The target was a response regulator receiver domain-containing protein from Desulfobulbales.

Target sequence: MSQKRILVVDDAPINLELLVGLLEEKYEVAAASTGDAALQIAQSTNPPDLILLDIVMPGKDGREVCRMLKADIATAHIPIVFFSGKASDEECDHCMELGGIAYLKKPVDAVSLFSICEIILPNKVDGVEQNIPVSSCKTKNSENLSVD

Starting minibinder sequence: SNEYLSESLLEILFRVLELIKEGNDEEAKRVAKEAGYDFDKIKKFLIEIINDPEMEDLREQLERYRRRQ

The two are predicted to dock like this:
């Protein structure tokens, strides 16, 4: 199975080191410390499958990076998760309007981070339409989804 | 709340959850696949949201979305 690739974008080196160290347990991880570096990596011959994007950065901030990625047909499909130490409802709404799929306040719980990455990361594209006959195998787990 | 999911992702989670609760797993799989998600991963994620105390923020978001529908 090919390993999924996550690009982490944050202008603080210690934040990059911590996130890279955490995520490398499961994913291939690329790091960028500027918006321009993030764009270059996303537009490369080895683009990420998901981008974790800090909002506050000098120069091109995360919102500008997101806008540019979503405006470019070659990169618009890459899911973007925003990452911020400070968030208001207005900032969160704006990030979602720009095309973010999730917004995470720092510090993010590691379990939640991995679970969110797993559901957002695309499956193998060529297998999405594979017809897998699941004959008579009904799920028996409906009783495990009680909400009472 | 420390985690926020987009309305489009919340919609897919909600639709899949409701179909599973109705026993209509085949339609739930179709809905997930059509939206570009792996049904088994969505189901695992929904189970985690419901049962894991560390995911309470996400559960509350999904419940708020459900009440609006």
């Amino acid at each position: 199975m090919s390993q999924k690739r996550i690009l982490v974008v944050d202008d603080a080196p210690i934040n990059l080191e911590l996130l890279v160290g955490l995520l490398e347990e499961k994913y291939e991880v690329a790091a960028a410390s500027t918006g321009d570096a993030a764009l270059q990596i996303a537009q490369s011959t080895n683009p990420p499958d998901l981008i974790l994007l800090d909002i506050v950065m000098p120069g091109k901030d995360g919102r500008e990076v997101c806008r540019m990625l979503k405006a470019d047909i070659a990169t618009a499909h890459i899911p973007i998760v925003f990452f911020s130490g400070k968030a208001s409802d207005e900032e969160c709404d704006h990030c979602m309007e720009l095309g973010g799929i999730a917004y995470l306040k720092k510090p993010v719980d590691a379990v939640s981070l991995f679970s969110i990455c797993e559901i957002i990361l695309p499956n193998k594209v060529d297998g999405v339409e594979q017809n897998i006959p699941v004959s008579s195998c009904k799920t028996k787990n409906s009783e495990n989804l009680s909400v009472d | 709340s420390n985690e926020y999911l987009s309305e489009s992702l919340l919609e897919i989670l909600f639709r899949v959850l409701e179909l599973i609760k109705e026993g209509n797993d085949e339609e739930a799989k179709r809905v997930a696949k059509e939206a570009g998600y792996d049904f088994d991963k969505i189901k695992k994620f929904l189970i985690e949201i419901i049962n894991d105390p560390e995911m309470e923020d996400l559960r509350e978001q999904l419940e708020r979305y459900r009440r609006r529908q």

Every structure and outcome described here was computed, and none was measured in a binding experiment.

## Design 1

E3M with K43R was predicted to be highly advantageous. On the binder's short strand, Glu3 had rested against target Leu104 and Ser112; Met3 kept both and also reached Ile116. An uncharged, flexible side chain plausibly suited this greasy patch better than a carboxylate. Position 43 had no stable contact either way, though the mutations were not separated. The binder moved, taking its Phe45 off target Ile116 and its Glu54 away from the like-charged target Asp109. This became the parent sequence.

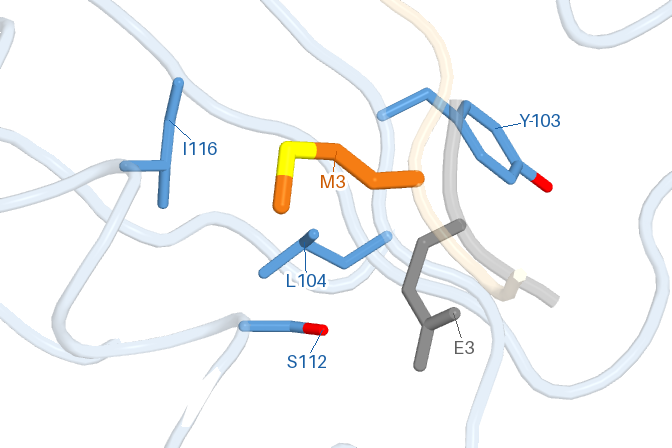
E3M near Leu104, Ser112 and Ile116, with the old side chain gray, the new one orange and target residues blue. Throughout, dashed lines are the polar contacts of just the one model drawn; the description keeps to bonds found in a majority of the models.

## Design 2

G36L, Y37D, D38L and M55V together were predicted to be severely damaging. The binder could no longer be placed reliably, so its new contacts were unknown. In the parent, loop residue Tyr37 had leaned on target Ile119, while the other mutated residues only grazed the target. Putting a charge beside isoleucine may have been costly, as may replacing a flexible loop glycine.

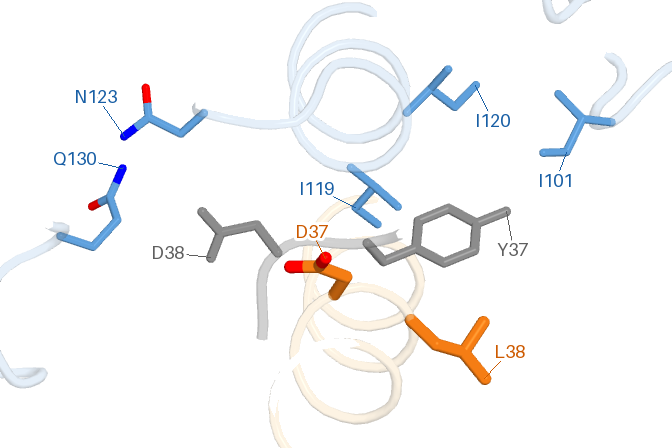
Y37D and D38L overlaid on the parent's pose, near target Ile119, Ile120 and Asn123.

## Design 3

Combining Y4F, L9R, Y37H and K41R was predicted to be very harmful, and no dependable binding arrangement emerged. Each original residue had met the target: Tyr4 at Cys92 and Tyr103, Leu9 at Ile101, Tyr37 at Ile119, and Lys41 at Glu118 and Asn123. Arginine seemed a poor partner for nonpolar Ile101, but no single cause could be assigned.

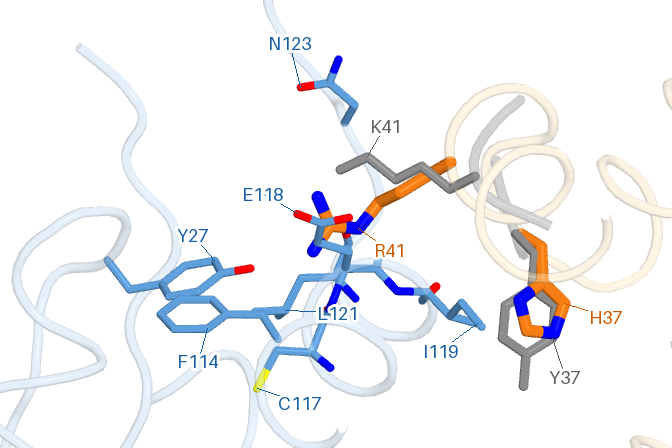
K41R and Y37H superimposed on the parent's pose, beside target Glu118, Ile119 and Asn123.

## Design 4

K41Y and E48M, both in the binder's third helix, were predicted to be tolerated. Tyr41 kept the lysine's contacts with target Glu118 and Asn123, added Pro122 and hydrogen-bonded to the Asn123 backbone. Met48 replaced a hydrogen bond to target Ser115 with packing. The binder repositioned without a net gain, and the parent was kept.

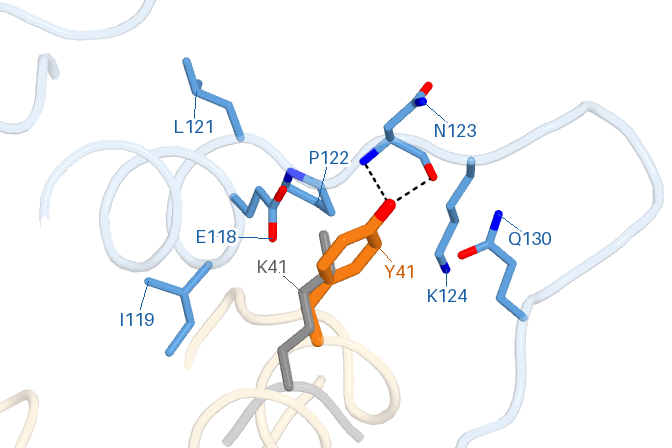
K41Y beside target Glu118, Pro122 and Asn123.

## Design 5

The set N2I, S6T, L9I and D40E was predicted to be harmful. Ile2 and Ile9 preserved the contacts with target Lys105 and Ile101, respectively, and position 40 stayed off the interface. Thr6 kept the backbone pairing with Ile101 but lacked the serine's additional hydrogen bond to that backbone. This loss, or the stiffer beta-branched side chains, may have worsened the fit as the binder shifted.

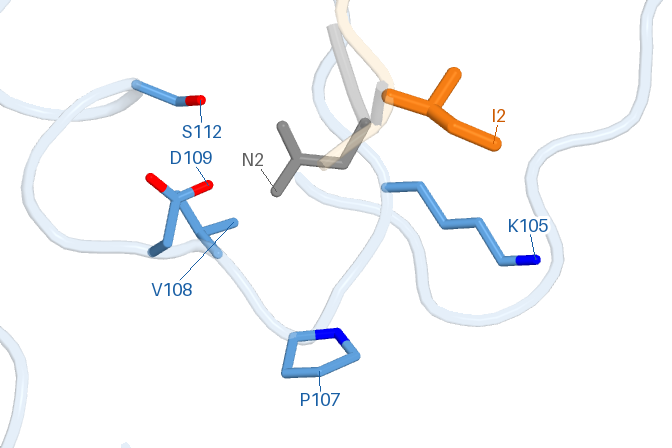
N2I near target Lys105, Pro107 and Asp109.

## Design 6

Y37W plus F45Y was predicted to be strongly damaging. In a displaced binder, Trp37 only brushed target Ile119, which Tyr37 had packed against. Tyr45 left the phenylalanine's site on Ser115 and Ile119 and hydrogen-bonded to target Glu118. The new polar bond apparently could not repay the loosened cover over Ile119.

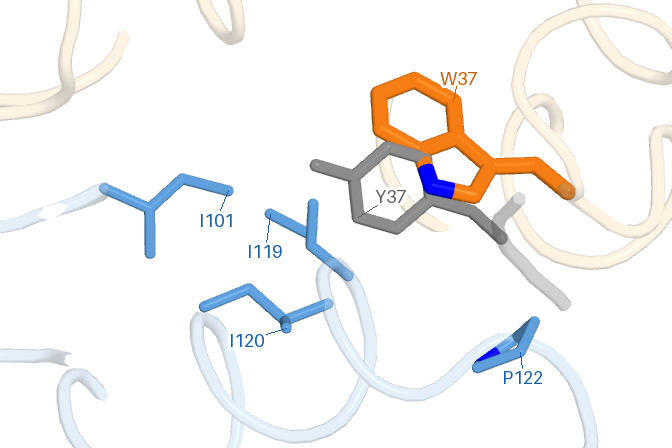
Y37W near target Ile119, Ile120 and Pro122.

## Design 7

N2G, E7D, K21R and I50L were jointly predicted to be helpful. Gly2 retained the backbone hydrogen bond to target Lys105, giving up the asparagine's packing there. The other positions, all helical, had no lasting target contact before or after. The binder settled differently, but the contacts did not explain the gain. All four mutations entered the parent sequence.

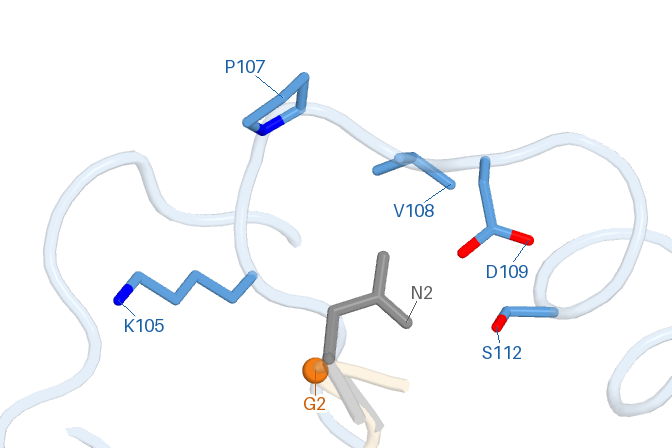
N2G near target Lys105, Asp109 and Ser112.

## Design 8

G2N, R21E, R43K and M55K were predicted to be harmless as a group. Asn2 regained its packing against target Lys105, and Lys55 grazed Val111 where methionine had grazed Val111 and Ser115. Positions 21 and 43 made no firm contact. Reverting positions 2 and 43 without evident cost suggested that neither Gly2 nor Arg43 was essential. The parent stayed in place.

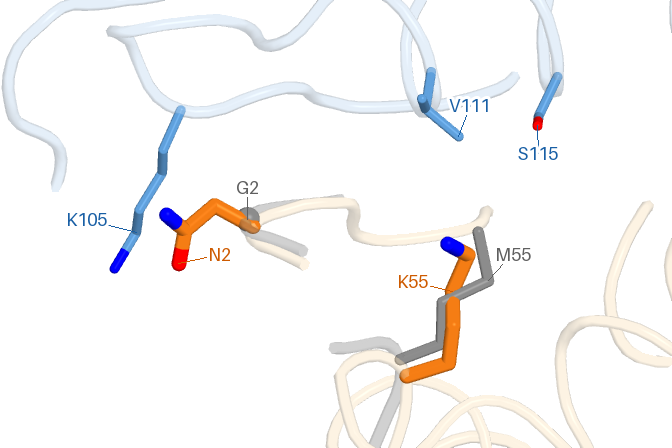
G2N and M55K with target Lys105, Val111 and Ser115.

## Design 9

The pair L5I and L9F was predicted to be very damaging. Strand residue Ile5 still skimmed target Met96, Ile101 and Ala102, but no longer Ile116. Phe9 extended from target Ile101 to Ile119, while the binder shifted and its Ser6 lost the additional hydrogen bond to the Ile101 backbone. The bulkier ring or the new branching may have disturbed the strand's seating.

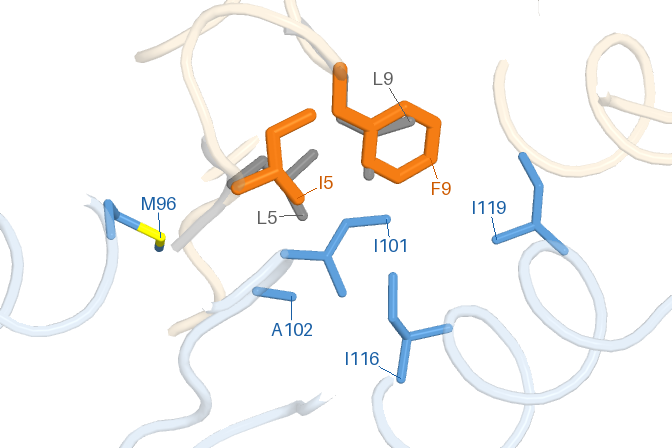
L9F and L5I near target Met96, Ile101 and Ile119, with the parent overlaid on the new pose.

## Design 10

D40E with E48M was predicted to be advantageous. Position 40 remained without a stable contact, and Met48 again traded a hydrogen bond to target Ser115 for packing. Methionine may have been easier to shield from water than glutamate, and Glu40 may have favored the binder's helix. Neither earned sole credit, since each had appeared earlier in a design that brought no gain. Both were carried forward.

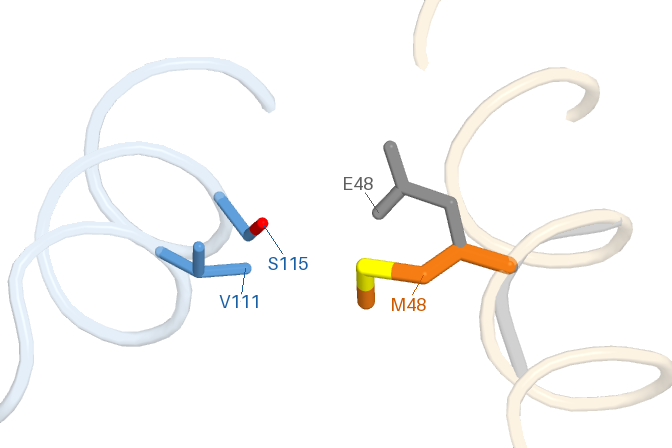
E48M beside target Val111 and Ser115, with the parent superimposed on the new pose.

## Design 11

L5N and S6A were predicted to be severely harmful, leaving the binder's position uncertain. Leu5 had lightly touched a nonpolar target surface around Met96 and Ile101, an unlikely home for asparagine. Alanine lacked the hydroxyl with which Ser6 probably made its additional bond to the Ile101 backbone. Either mutation could have unsettled the strand.

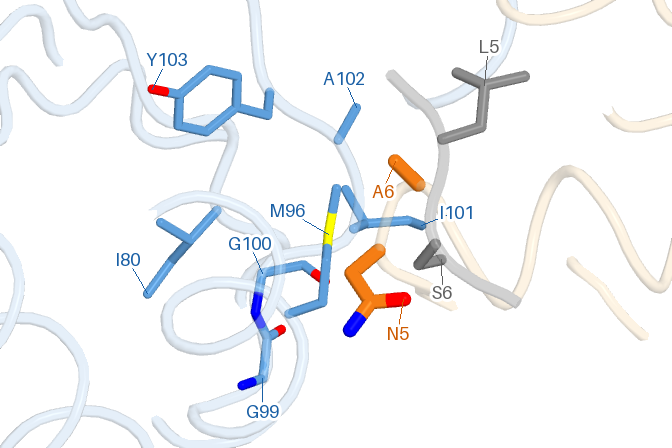
S6A and L5N placed on the parent's pose, near target Met96, Ile101 and Ala102.

## Design 12

Together, L9M, R21K, D38N and K41F were predicted to be highly damaging. Met9 reached target Ile119 as well as Ile101, Asn38 met Pro122, and position 21 stayed clear. Phe41 lay against Glu118 and Ile119, losing the lysine's Asn123 contact and its hydrogen bond to the target's Leu121 backbone. The binder moved, and its Met48 left Ser115. Since tyrosine had been tolerated at 41, a missing hydrogen-bonding group was a likelier problem than the ring, although Met9 was also suspect.

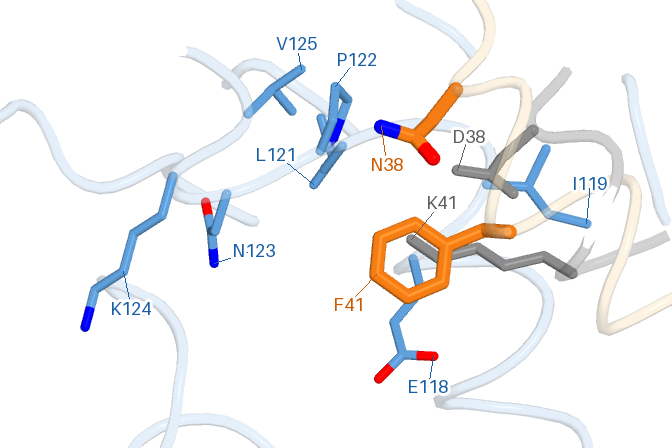
K41F and D38N near target Glu118, Ile119, Pro122 and Asn123.

## Design 13

D25T alongside F45Q was predicted to be very harmful. Position 25 had no persistent contact in either form. Gln45 still touched target Ser115 and Ile119 and gained a hydrogen bond to Ser115. As the binder shifted, its Lys41 formed a salt bridge with target Glu118, but its Met48 lost Ser115. The added polar interactions seemed a poor substitute for a hydrophobic ring.

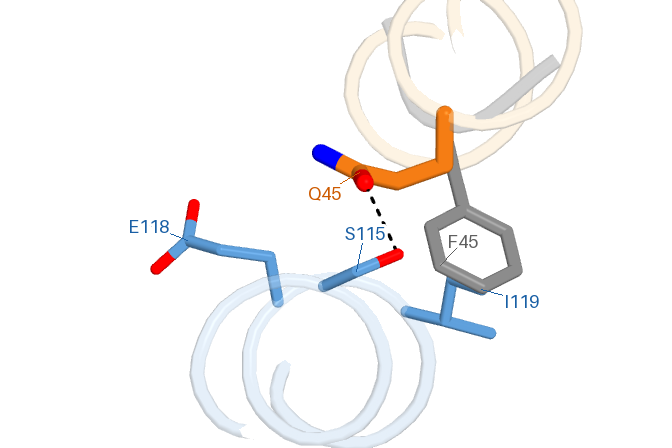
F45Q with target Ser115, Glu118 and Ile119.

## Design 14

S1A and F39I were predicted to be damaging. Ala1 lost the serine's faint contacts with target Asp109 and Ser112, and position 39 made no stable contact either way. Such small differences explained little; Phe39 may have supported the binder's own fold.

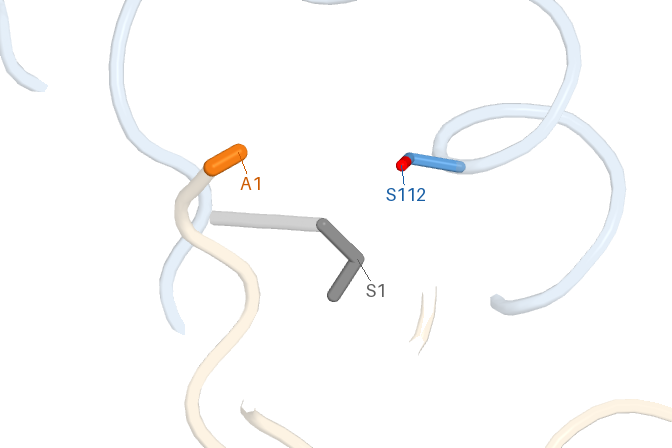
S1A near target Ser112.

## Design 15

The combination of D38E and K41Y was predicted to be harmless. Glu38 rested on target Pro122, whereas aspartate had only grazed Asn123. With the binder repositioned, Tyr41 hydrogen-bonded to the target backbone at Asn123 instead of Leu121 and still touched Glu118. One backbone bond seemingly stood in for another, and the parent was retained.

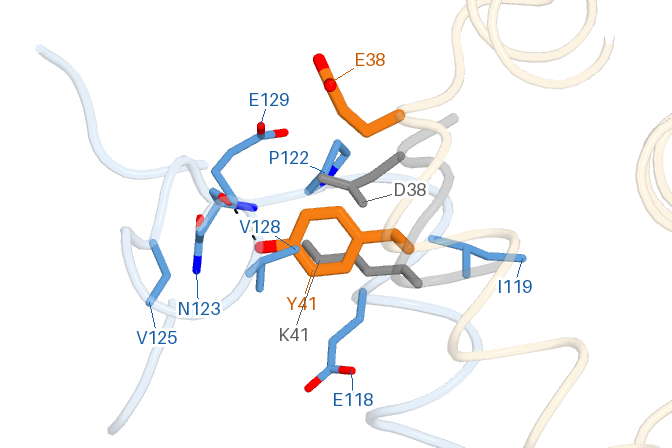
K41Y and D38E near target Glu118, Pro122 and Asn123.

## Design 16

I20S, D38E, M48W and L50Y were predicted to be tolerated. In an altered pose, Glu38 contacted target Pro122 and Asn123 and bonded to the Asn123 backbone, while Trp48 added target Val111 to Ser115. Ser20 brushed Leu145 and Tyr50 met Val147, both near the target's C terminus. Position 48 apparently had room for a large ring, but the broader interface did not displace the parent.

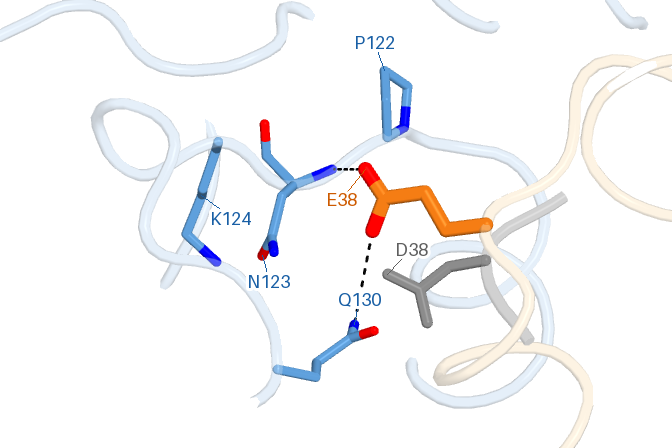
D38E beside target Pro122, Asn123 and Lys124.

## Design 17

E18Q with D38E was predicted to be harmless. Position 18 remained away from the target. Glu38 again reached Pro122 and Asn123 and made the backbone hydrogen bond that aspartate lacked. This target loop may have been too exposed to reward the bond, and the parent was unchanged.

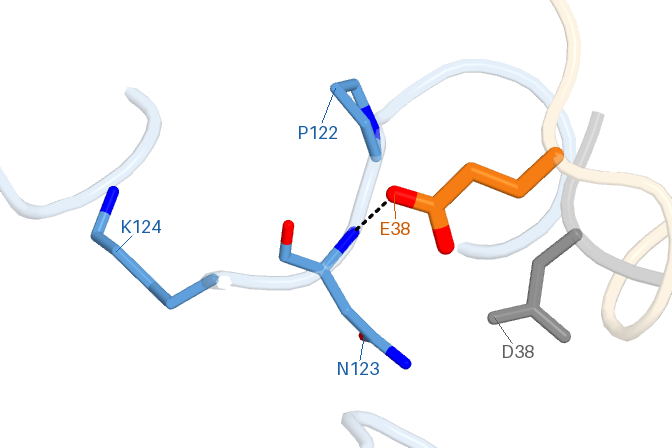
D38E with target Pro122, Asn123 and Lys124.

## What the predictions favored

Design 10 was the best overall, with a confidently modelled interface and a large predicted advantage over the start. It carried N2G, E3M, E7D, K21R, D40E, K43R, E48M and I50L.

Final sequence: SGMYLSDSLLEILFRVLELIREGNDEEAKRVAKEAGYDFEKIRKFLIMILNDPEMEDLREQLERYRRRQ

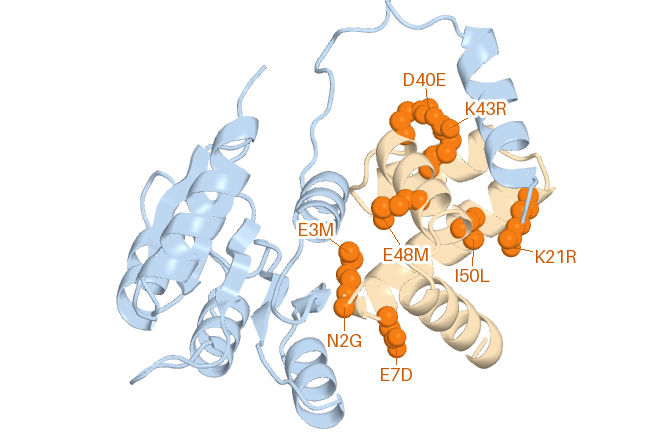
The final complex, with the target pale blue, the binder pale orange and side chains that differ from the start as orange spheres.

The predictions favored a binder strand whose backbone paired with target Lys105, Tyr103 and Ile101 through positions 2, 4 and 6. Its preferred side chains were nonpolar Met3 against Leu104 and Ile116, Tyr4 against Cys92 and Tyr103, Leu5 near Met96, and hydrogen-bonding Ser6 and nonpolar Leu9 beside Ile101.

Along the target's helix, they favored covering Ile119 with binder Tyr37, Ile42 and Phe45, and placing methionine or tryptophan at 48 against Ser115. Position 41 accepted lysine or tyrosine, both able to bond to the target's loop backbone.

Although mutations were always tested in groups, the predictions argued against polar replacements for Phe45, loss of Ser6, and substitutions at Leu5, Leu9 or Tyr37. Extra contacts around target Pro122 and Asn123 brought no predicted benefit.